Substitutions in a nanobody designed against a DUF2283 domain-containing protein

The starting design was a 118-residue nanobody (VHH) that took up no well-defined position on its target, a DUF2283 domain-containing protein from a Verrucomicrobiota bacterium. All structures and effects on binding described here were computed, and none was measured.

Target sequence: MSSVKHMLFVRSSKPPIVEIDSESGGVYVRFSDKAVAKTIERQSDGPIITVDVDRQGEVVGIEGLCFTEFSLSQILRQASVRADRVDLSKARFRTAASAHAAAVA

Starting design: QVQLQESGGGLVQAGGSLRLSCAGSGRLSSITLMAWFRQAPGKEREFVSSIFWSNDETVYRDSVKGRFTIARDNAANAVYLQMNSLKPEDTAVYYCAAFNLISGASYWGQGTQVTVSS

Co-folded model of the target and the binder:
Amino acid sequence: MSSVKHMLFVRSSKPPIVEIDSESGGVYVRFSDKAVAKTIERQSDGPIITVDVDRQGEVVGIEGLCFTEFSLSQILRQASVRADRVDLSKARFRTAASAHAAAVA
Amino acid sequence: QVQLQESGGGLVQAGGSLRLSCAGSGRLSSITLMAWFRQAPGKEREFVSSIFWSNDETVYRDSVKGRFTIARDNAANAVYLQMNSLKPEDTAVYYCAAFNLISGASYWGQGTQVTVSS
């Protein structure tokens, strides 16, 4: 048995909102509107995945993939996030007209 | 299975215009959005523009805003990229892509060359 990352959970059954940044193509998957209390990095051989959690440690959102390499199942797996009560086929997709675009130094 | 075919590329003088077309065939029912990307020699592929299939929302990279327009054919199987006020910096191979963001499937055309001479 390999050691596994600490699993995080989506408490809500509401469909997520998937926001795509127009500048970078980066994808943010939002499960909750609660305030972010902490951001956790999930390191892998691929891109760095970050998970925003609220004060109860429940998932608010996940980020780290470009939409060209994205699926909901993949980002949940890479982030070690369980969303078993969510019907992912009902996710809503929209653009984020974002001043938030990642700047590359 | 989705197949994409670009057309409309070519050689044009700076300040000129071209219209790229992307025709899709196959199983398009699950596509979330279609997009244009471009890649110049020695550079990474970069996003140009996209259109969401469900609500026709459009997105443009800043450097093409006001010059390029993405539009969807009412037949729902094709998109266009109208490129006006072309600059030498727009020289690239332009790729059409279609994405299913639930399953992660992506489909890419073979690309069409756009060359803008000074």

Numbering runs sequentially along each chain rather than by an antibody scheme, and residues are the binder's unless assigned to the target. Each round modified the working design, meaning the best one so far, and was compared with it.

Round 1. Threonine was put in place of Leu101, in CDR3, which had no assignable contacts in the starting design. Predicted affinity fell, and the substitution was discarded. The variant could not be placed reliably either, so no contact explained the decline.

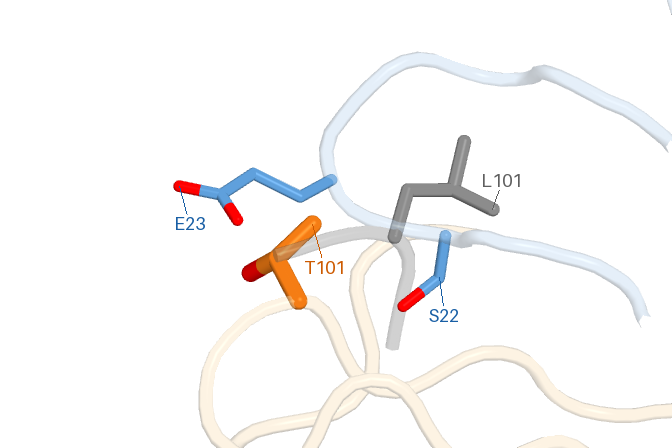
Threonine in place of Leu101, with the old side chain in gray, the new one in orange, and target Ser22 and Glu23 in blue. Each close-up shows one of several predicted models, with close polar atoms joined by dashes; a bond that most other predictions lack is treated as absent in the text.

Round 2. Leucine in place of Asn100 was combined with glycine in place of Ser103, two CDR3 residues with no established partners. The pair was computed to be unfavorable, and the starting design stood. With the binding mode still undefined, the cause remained unknown.

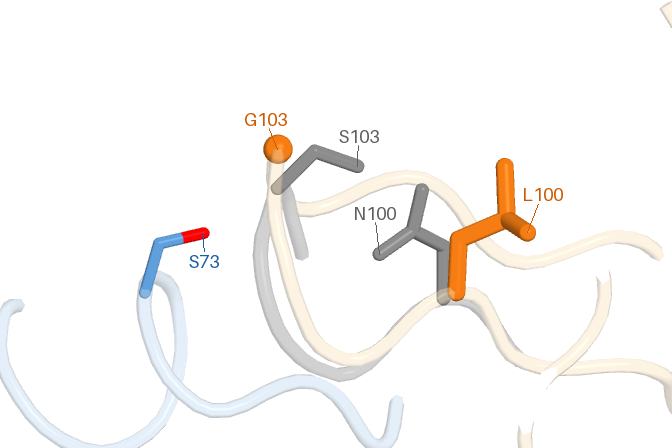
Leucine in place of Asn100 and glycine in place of Ser103, with target Ser73.

Round 3. Glutamine went in place of Glu57, a CDR2 residue whose contacts were likewise unresolved. Predicted affinity rose sharply, and this variant became the working design. The nanobody now adopted a definite pose, in which Gln57 lay against target Thr95 and hydrogen-bonded to its backbone. Glutamine has the reach of glutamate but is neutral and can donate hydrogen bonds, which probably suited this stretch of target strand.

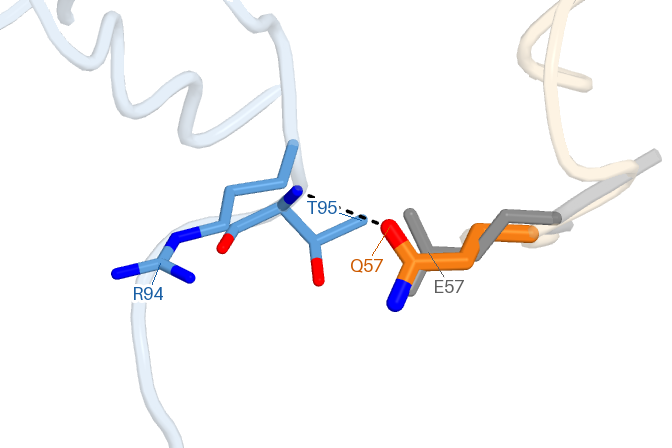
Glutamine in place of Glu57, with target Arg94 and Thr95.

Round 4. Glycine was tested alone in place of Ser103, which grazed target Ser71. The substitution was computed to be strongly unfavorable and was dropped. The complex lost its defined arrangement. So faint a contact hardly explained this, although glycine may have made CDR3 too flexible.

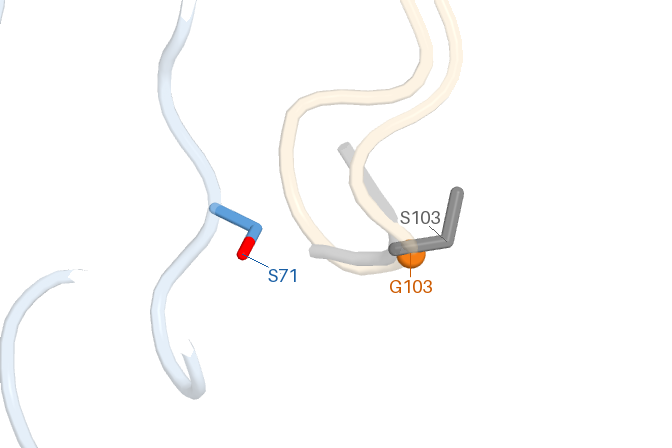
Glycine in place of Ser103, with target Ser71.

Round 5. Threonine was introduced in place of Val59, a CDR2 residue resting against target Ser22 and Thr95. Predicted affinity fell, so valine stayed. Thr59 still met target Ser22 but no longer target Thr95. Exchanging a methyl group for a hydroxyl apparently cost packing without earning a hydrogen bond.

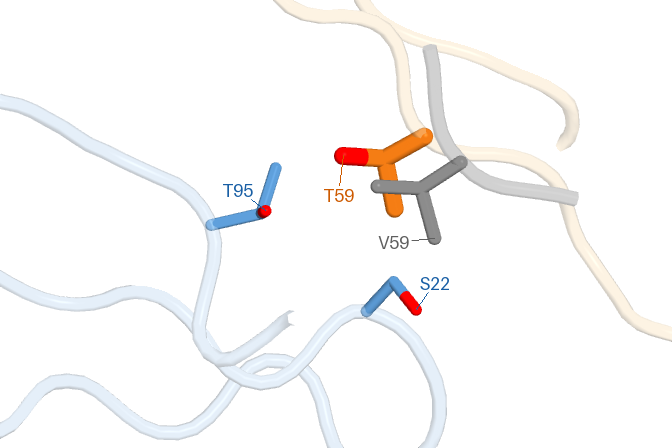
Threonine in place of Val59, with target Ser22 and Thr95.

Round 6. This round put asparagine in place of Phe52 and aspartate in place of Ser103. Phe52, in CDR2, lay across target Ile20, Phe93, Arg94 and Thr95, while Ser103 brushed target Ser71. The combination was computed to be unfavorable and was set aside. Asn52 made only a hydrogen bond to the backbone of target Phe93, and Asp103 remained marginal. Loss of the broad aromatic surface seemed the likelier cause, though the effects were not separated.

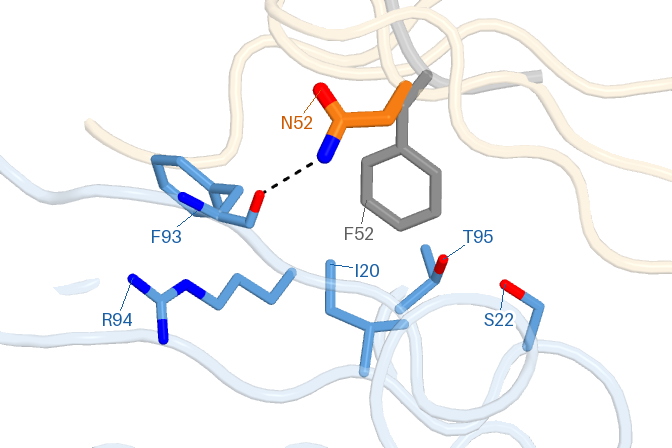
Asparagine in place of Phe52, with target Ile20, Phe93, Arg94 and Thr95.

Round 7. Serine in place of Asn55 (CDR2) was paired with aspartate in place of Ser106 (CDR3). Asn55 only just reached target Phe93, and Ser106 had no consistent partner. Predicted affinity fell steeply, and neither was kept. No reliable pose remained, which the sparse original contacts did not explain. The new negative charge may have been poorly tolerated near the target loop carrying Glu69.

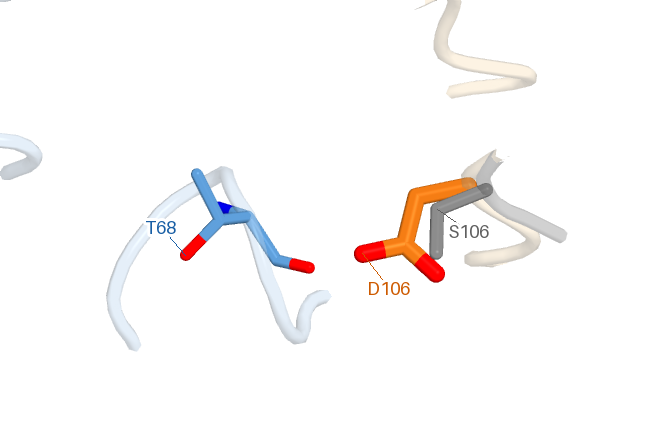
Aspartate in place of Ser106, with target Thr68.

Round 8. Leucine was put in place of both Gln57, which bonded to the backbone of target Thr95, and Ile102, a CDR3 residue seated against target Ser89 and Phe93. The variant was computed to be much less favorable and was discarded. Its position on the target became uncertain. Leucine cannot supply glutamine's side-chain hydrogen bond and branches differently from isoleucine, and either difference could have been responsible.

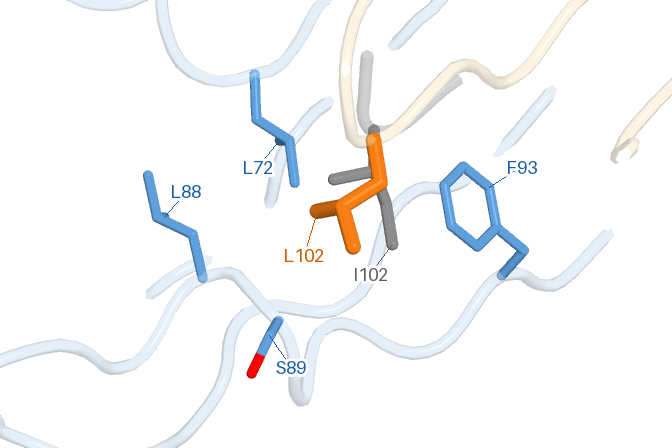
Leucine in place of Ile102, with target Leu72, Leu88, Ser89 and Phe93.

Round 9. CDR3 received asparagine in place of Phe99, which leaned on target Phe67 and Thr68, and tyrosine in place of Gly104, which skimmed target Phe70 and Ser71. A large fall in predicted affinity left the working design as it was. The variant had no settled pose. It may have lost needed aromatic packing, or gained a ring where there was little room.

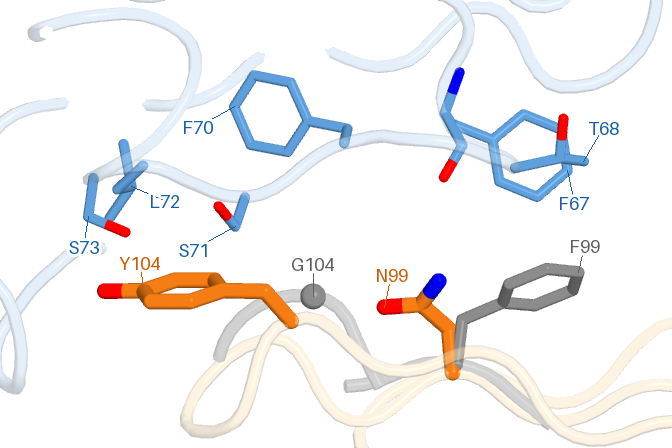
Asparagine in place of Phe99 and tyrosine in place of Gly104, with target Phe67, Thr68, Phe70 and Ser71.

Round 10. Tryptophan went in place of Thr32, a CDR1 residue touching target Phe93, and tyrosine in place of Leu101. The leucine sat among target Ile20, Phe67, Phe70 and Phe93 and shared a main-chain hydrogen bond with target Leu72. Predicted affinity fell, and both were dropped. Trp32 found no steady partner. Tyr101 kept the main-chain bond, contacted target Phe70, Leu72, Ser89 and Phe93, and bonded to the backbone of target Ser89. The nanobody shifted, gaining some contacts but separating Phe52 from target Ile20 and Ser50 from target Ser22. The larger rings probably did not fit the earlier arrangement.

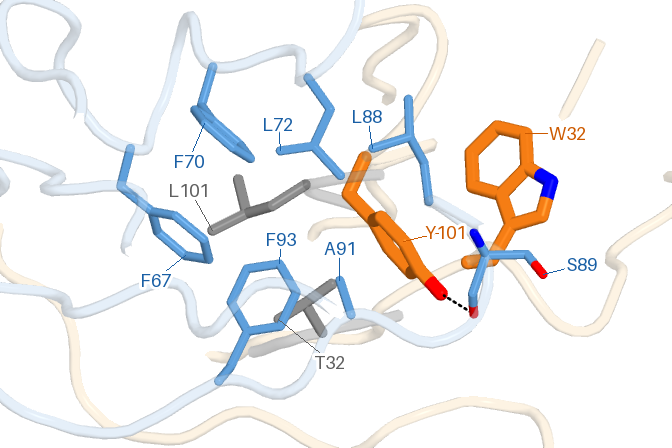
Tryptophan in place of Thr32 and tyrosine in place of Leu101, with target Phe67, Phe70, Leu72, Ser89 and Phe93.

Round 11. Glycine in place of Phe52 accompanied tyrosine in place of Gln57. Between them, the original residues covered target Ile20 and the target strand from Phe93 to Thr95. The pair was computed to be strongly unfavorable and was not retained. No dependable pose emerged, plausibly because CDR2 had given up both the Phe52 packing and the glutamine's hydrogen bond.

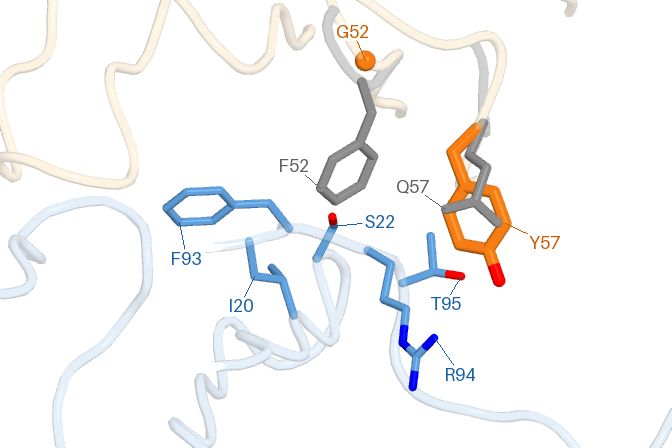
Glycine in place of Phe52 and tyrosine in place of Gln57, with target Ile20, Phe93, Arg94 and Thr95.

Round 12. Leucine was put in place of Thr32 and glutamine in place of Leu101, both of which contacted target Phe93. Predicted affinity fell sharply, and the variant was discarded. Its contacts could not be resolved. A polar amide was probably ill suited to the target's phenylalanine cluster, although Leu32 may have contributed.

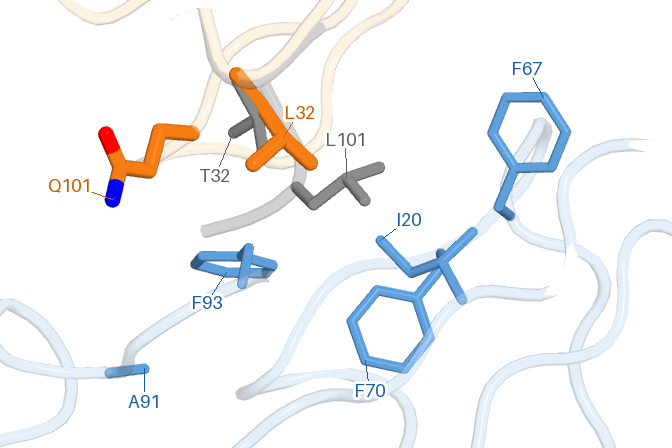
Leucine in place of Thr32 and glutamine in place of Leu101, with target Ile20, Phe67, Phe70 and Phe93.

Round 13. Isoleucine alone was tested in place of Leu101, amid target Ile20, Phe67, Phe70 and Phe93. This was computed to be highly unfavorable, so leucine remained. The nanobody no longer held a clear position. Because the two residues match in size and are both hydrophobic, shape probably mattered: isoleucine branches next to the backbone, which here was bonded to target Leu72.

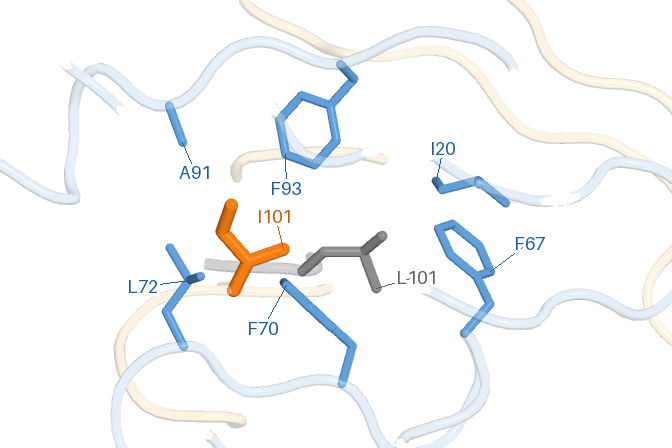
Isoleucine in place of Leu101, with target Ile20, Phe67, Phe70, Leu72 and Phe93.

Round 14. Glutamine in place of Ser50 was combined with leucine in place of Ile102. Ser50, in CDR2, hydrogen-bonded to target Ser22, and Ile102 met target Ser89 and Phe93. Predicted affinity fell by a wide margin, and neither was adopted. The pose became indeterminate. Glutamine may have been too long for its site, but Leu102, shared with round 8, was also suspect.

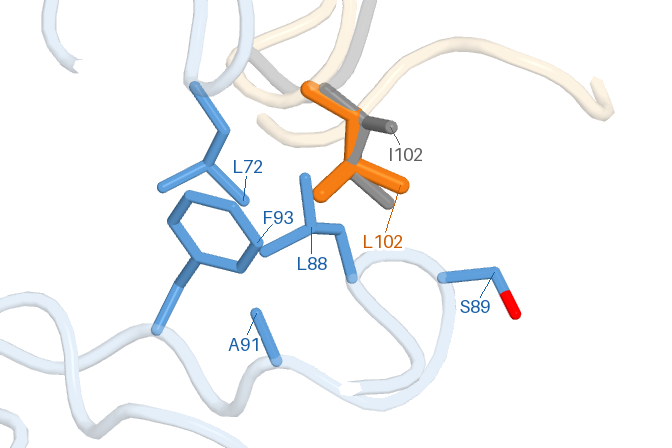
Leucine in place of Ile102, with target Leu72, Leu88, Ser89, Ala91 and Phe93.

Round 15. Asparagine went in place of Thr32, beside target Phe93. Predicted affinity was essentially unchanged, and the working design kept threonine. Asn32 preserved the contact, while Leu101 drew away from target Ile20. Either small polar residue seemed adequate here.

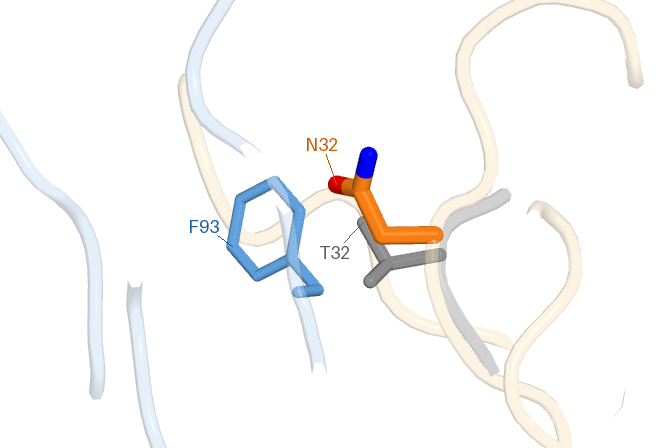
Asparagine in place of Thr32, with target Phe93.

Round 16. Threonine was put in place of Ser103, which lightly touched target Ser71, and arginine in place of Ser106, which had no lasting contact. The pair was computed to be favorable, and both entered the working design. The Thr103 backbone hydrogen-bonded to target Ser73, and Arg106 to the backbone of target Phe70. Framework Phe47 moved from target Ser22 and Glu23 to target Phe67 and Thr68, and Ser50 traded its bond to target Ser22 for contact with target Phe67. The new bonds may have steadied CDR3, though neither substitution was tested alone.

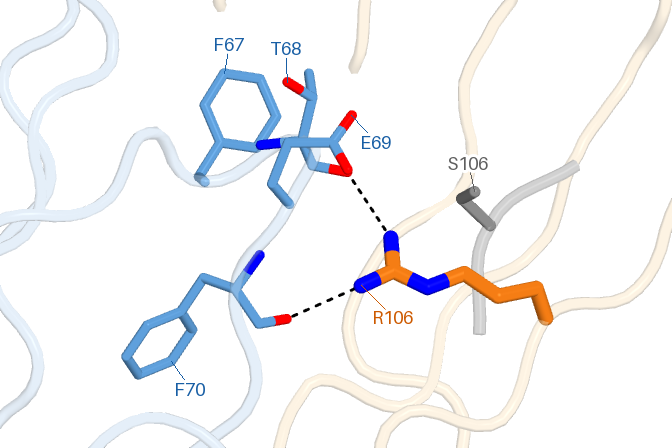
Arginine in place of Ser106, with target Phe67, Thr68, Glu69 and Phe70.

Round 17. Isoleucine was introduced in place of both Ser50, now against target Phe67, and Leu101, now against target Phe70 and Phe93. Predicted affinity fell steeply, and the pair was dropped. Both positions kept their contacts, and Ile101 added target Phe67. However, the nanobody shifted, forming new contacts elsewhere while Thr32 left target Phe93 and Phe47 left target Phe67 and Thr68. These exchanges did not clearly explain the loss, but round 13 suggested that Ile101 could have sufficed.

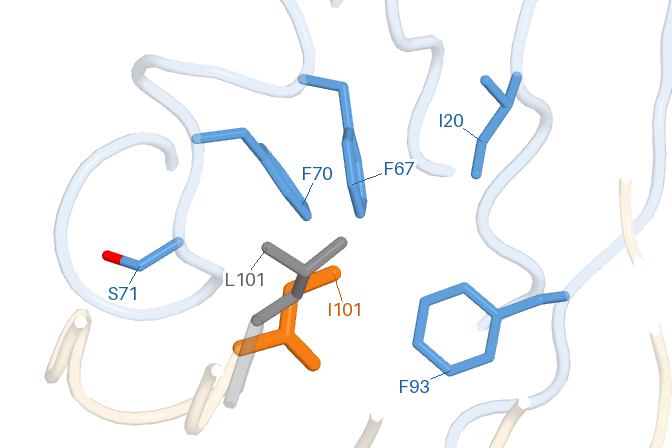
Isoleucine in place of Leu101, with target Ile20, Phe67, Phe70, Ser71 and Phe93.

Round 18. Methionine was tested in place of Arg106, which bonded to the backbone of target Phe70. The substitution was computed to be strongly unfavorable, and arginine stayed. No trustworthy pose was found. Methionine is also long but cannot donate that hydrogen bond. Since serine had supported a pose without the bond, a nonpolar side chain may itself have been a liability.

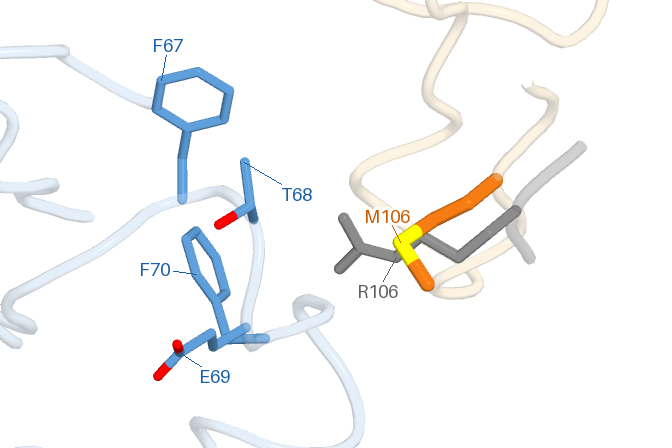
Methionine in place of Arg106, with target Phe67, Thr68, Glu69 and Phe70.

Round 19. CDR2 received aspartate in place of both Ser54, which grazed target Phe93, and Val59, then against target Ser22 and Phe67. Predicted affinity rose, and both were kept. Asp54 only brushed target Arg92 and Phe93, whereas Asp59 lay against target Ser22 and hydrogen-bonded to its side chain and backbone. Phe47 and Ser50 returned to the partners they had left in round 16. The bonds to target Ser22 probably outweighed repulsion between Asp59 and nearby target Asp21, although a contribution from Asp54 could not be excluded.

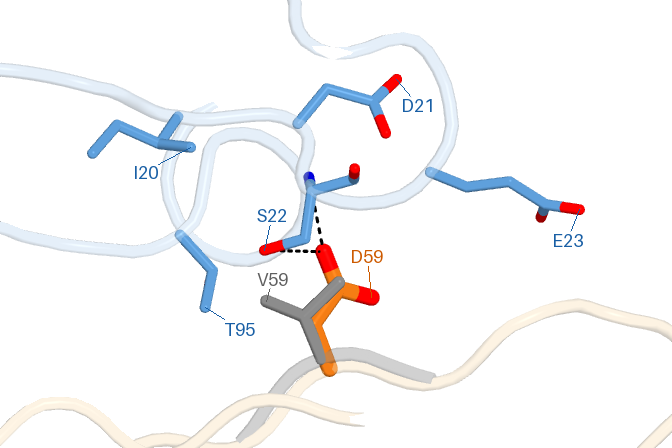
Aspartate in place of Val59, with target Asp21, Ser22, Glu23 and Thr95.

The design from round 19 was the best overall, with a well-defined modelled interface and far higher predicted affinity than the start. It carried the new residues Asp54, Gln57, Asp59, Thr103 and Arg106.

Final design: QVQLQESGGGLVQAGGSLRLSCAGSGRLSSITLMAWFRQAPGKEREFVSSIFWDNDQTDYRDSVKGRFTIARDNAANAVYLQMNSLKPEDTAVYYCAAFNLITGARYWGQGTQVTVSS

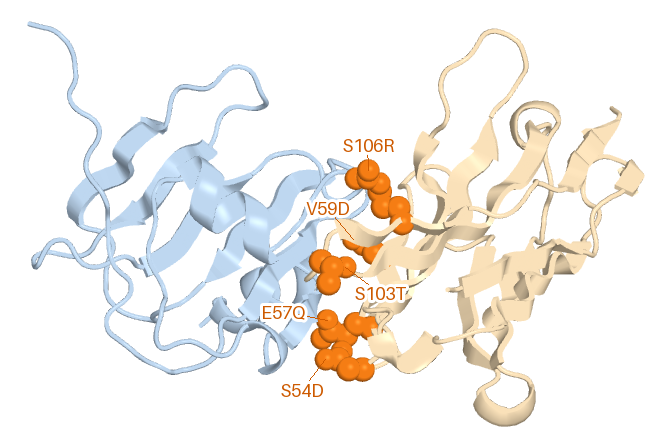
The final complex, with the target in pale blue, the binder in pale orange and side chains that differ from the start as orange spheres.

Against this target, the predictions favored closely fitted hydrophobic packing bordered by hydrogen bonds, often to the target backbone. Leucine at 101 and isoleucine at 102 together covered target Phe70, Ser89 and Phe93, while the main chain from 101 to 103 bonded to target Ser71, Leu72 and Ser73. Aromatic rings at 52 and 99 covered the target's Phe93 strand and Phe67 loop, respectively. Around this core, the favored design had a neutral amide at 57 for target Thr95, short hydrogen-bonding side chains at 50 and 59 for target Ser22, and a small polar residue at 32. Framework Phe47 and Arg61 met target Glu23, the latter through a salt bridge. Arginine was preferred to methionine at 106, although its hydrogen bond was not among the final contacts.

The predictions disfavored glutamate at 57, threonine at 59, β-branched residues at 101 and glycine at 103. Less certainly, because the substitutions came in pairs, they also disfavored removing the rings at 52 and 99, adding bulk at 32, 50 or 104, and placing leucine at 102 or aspartate at 106.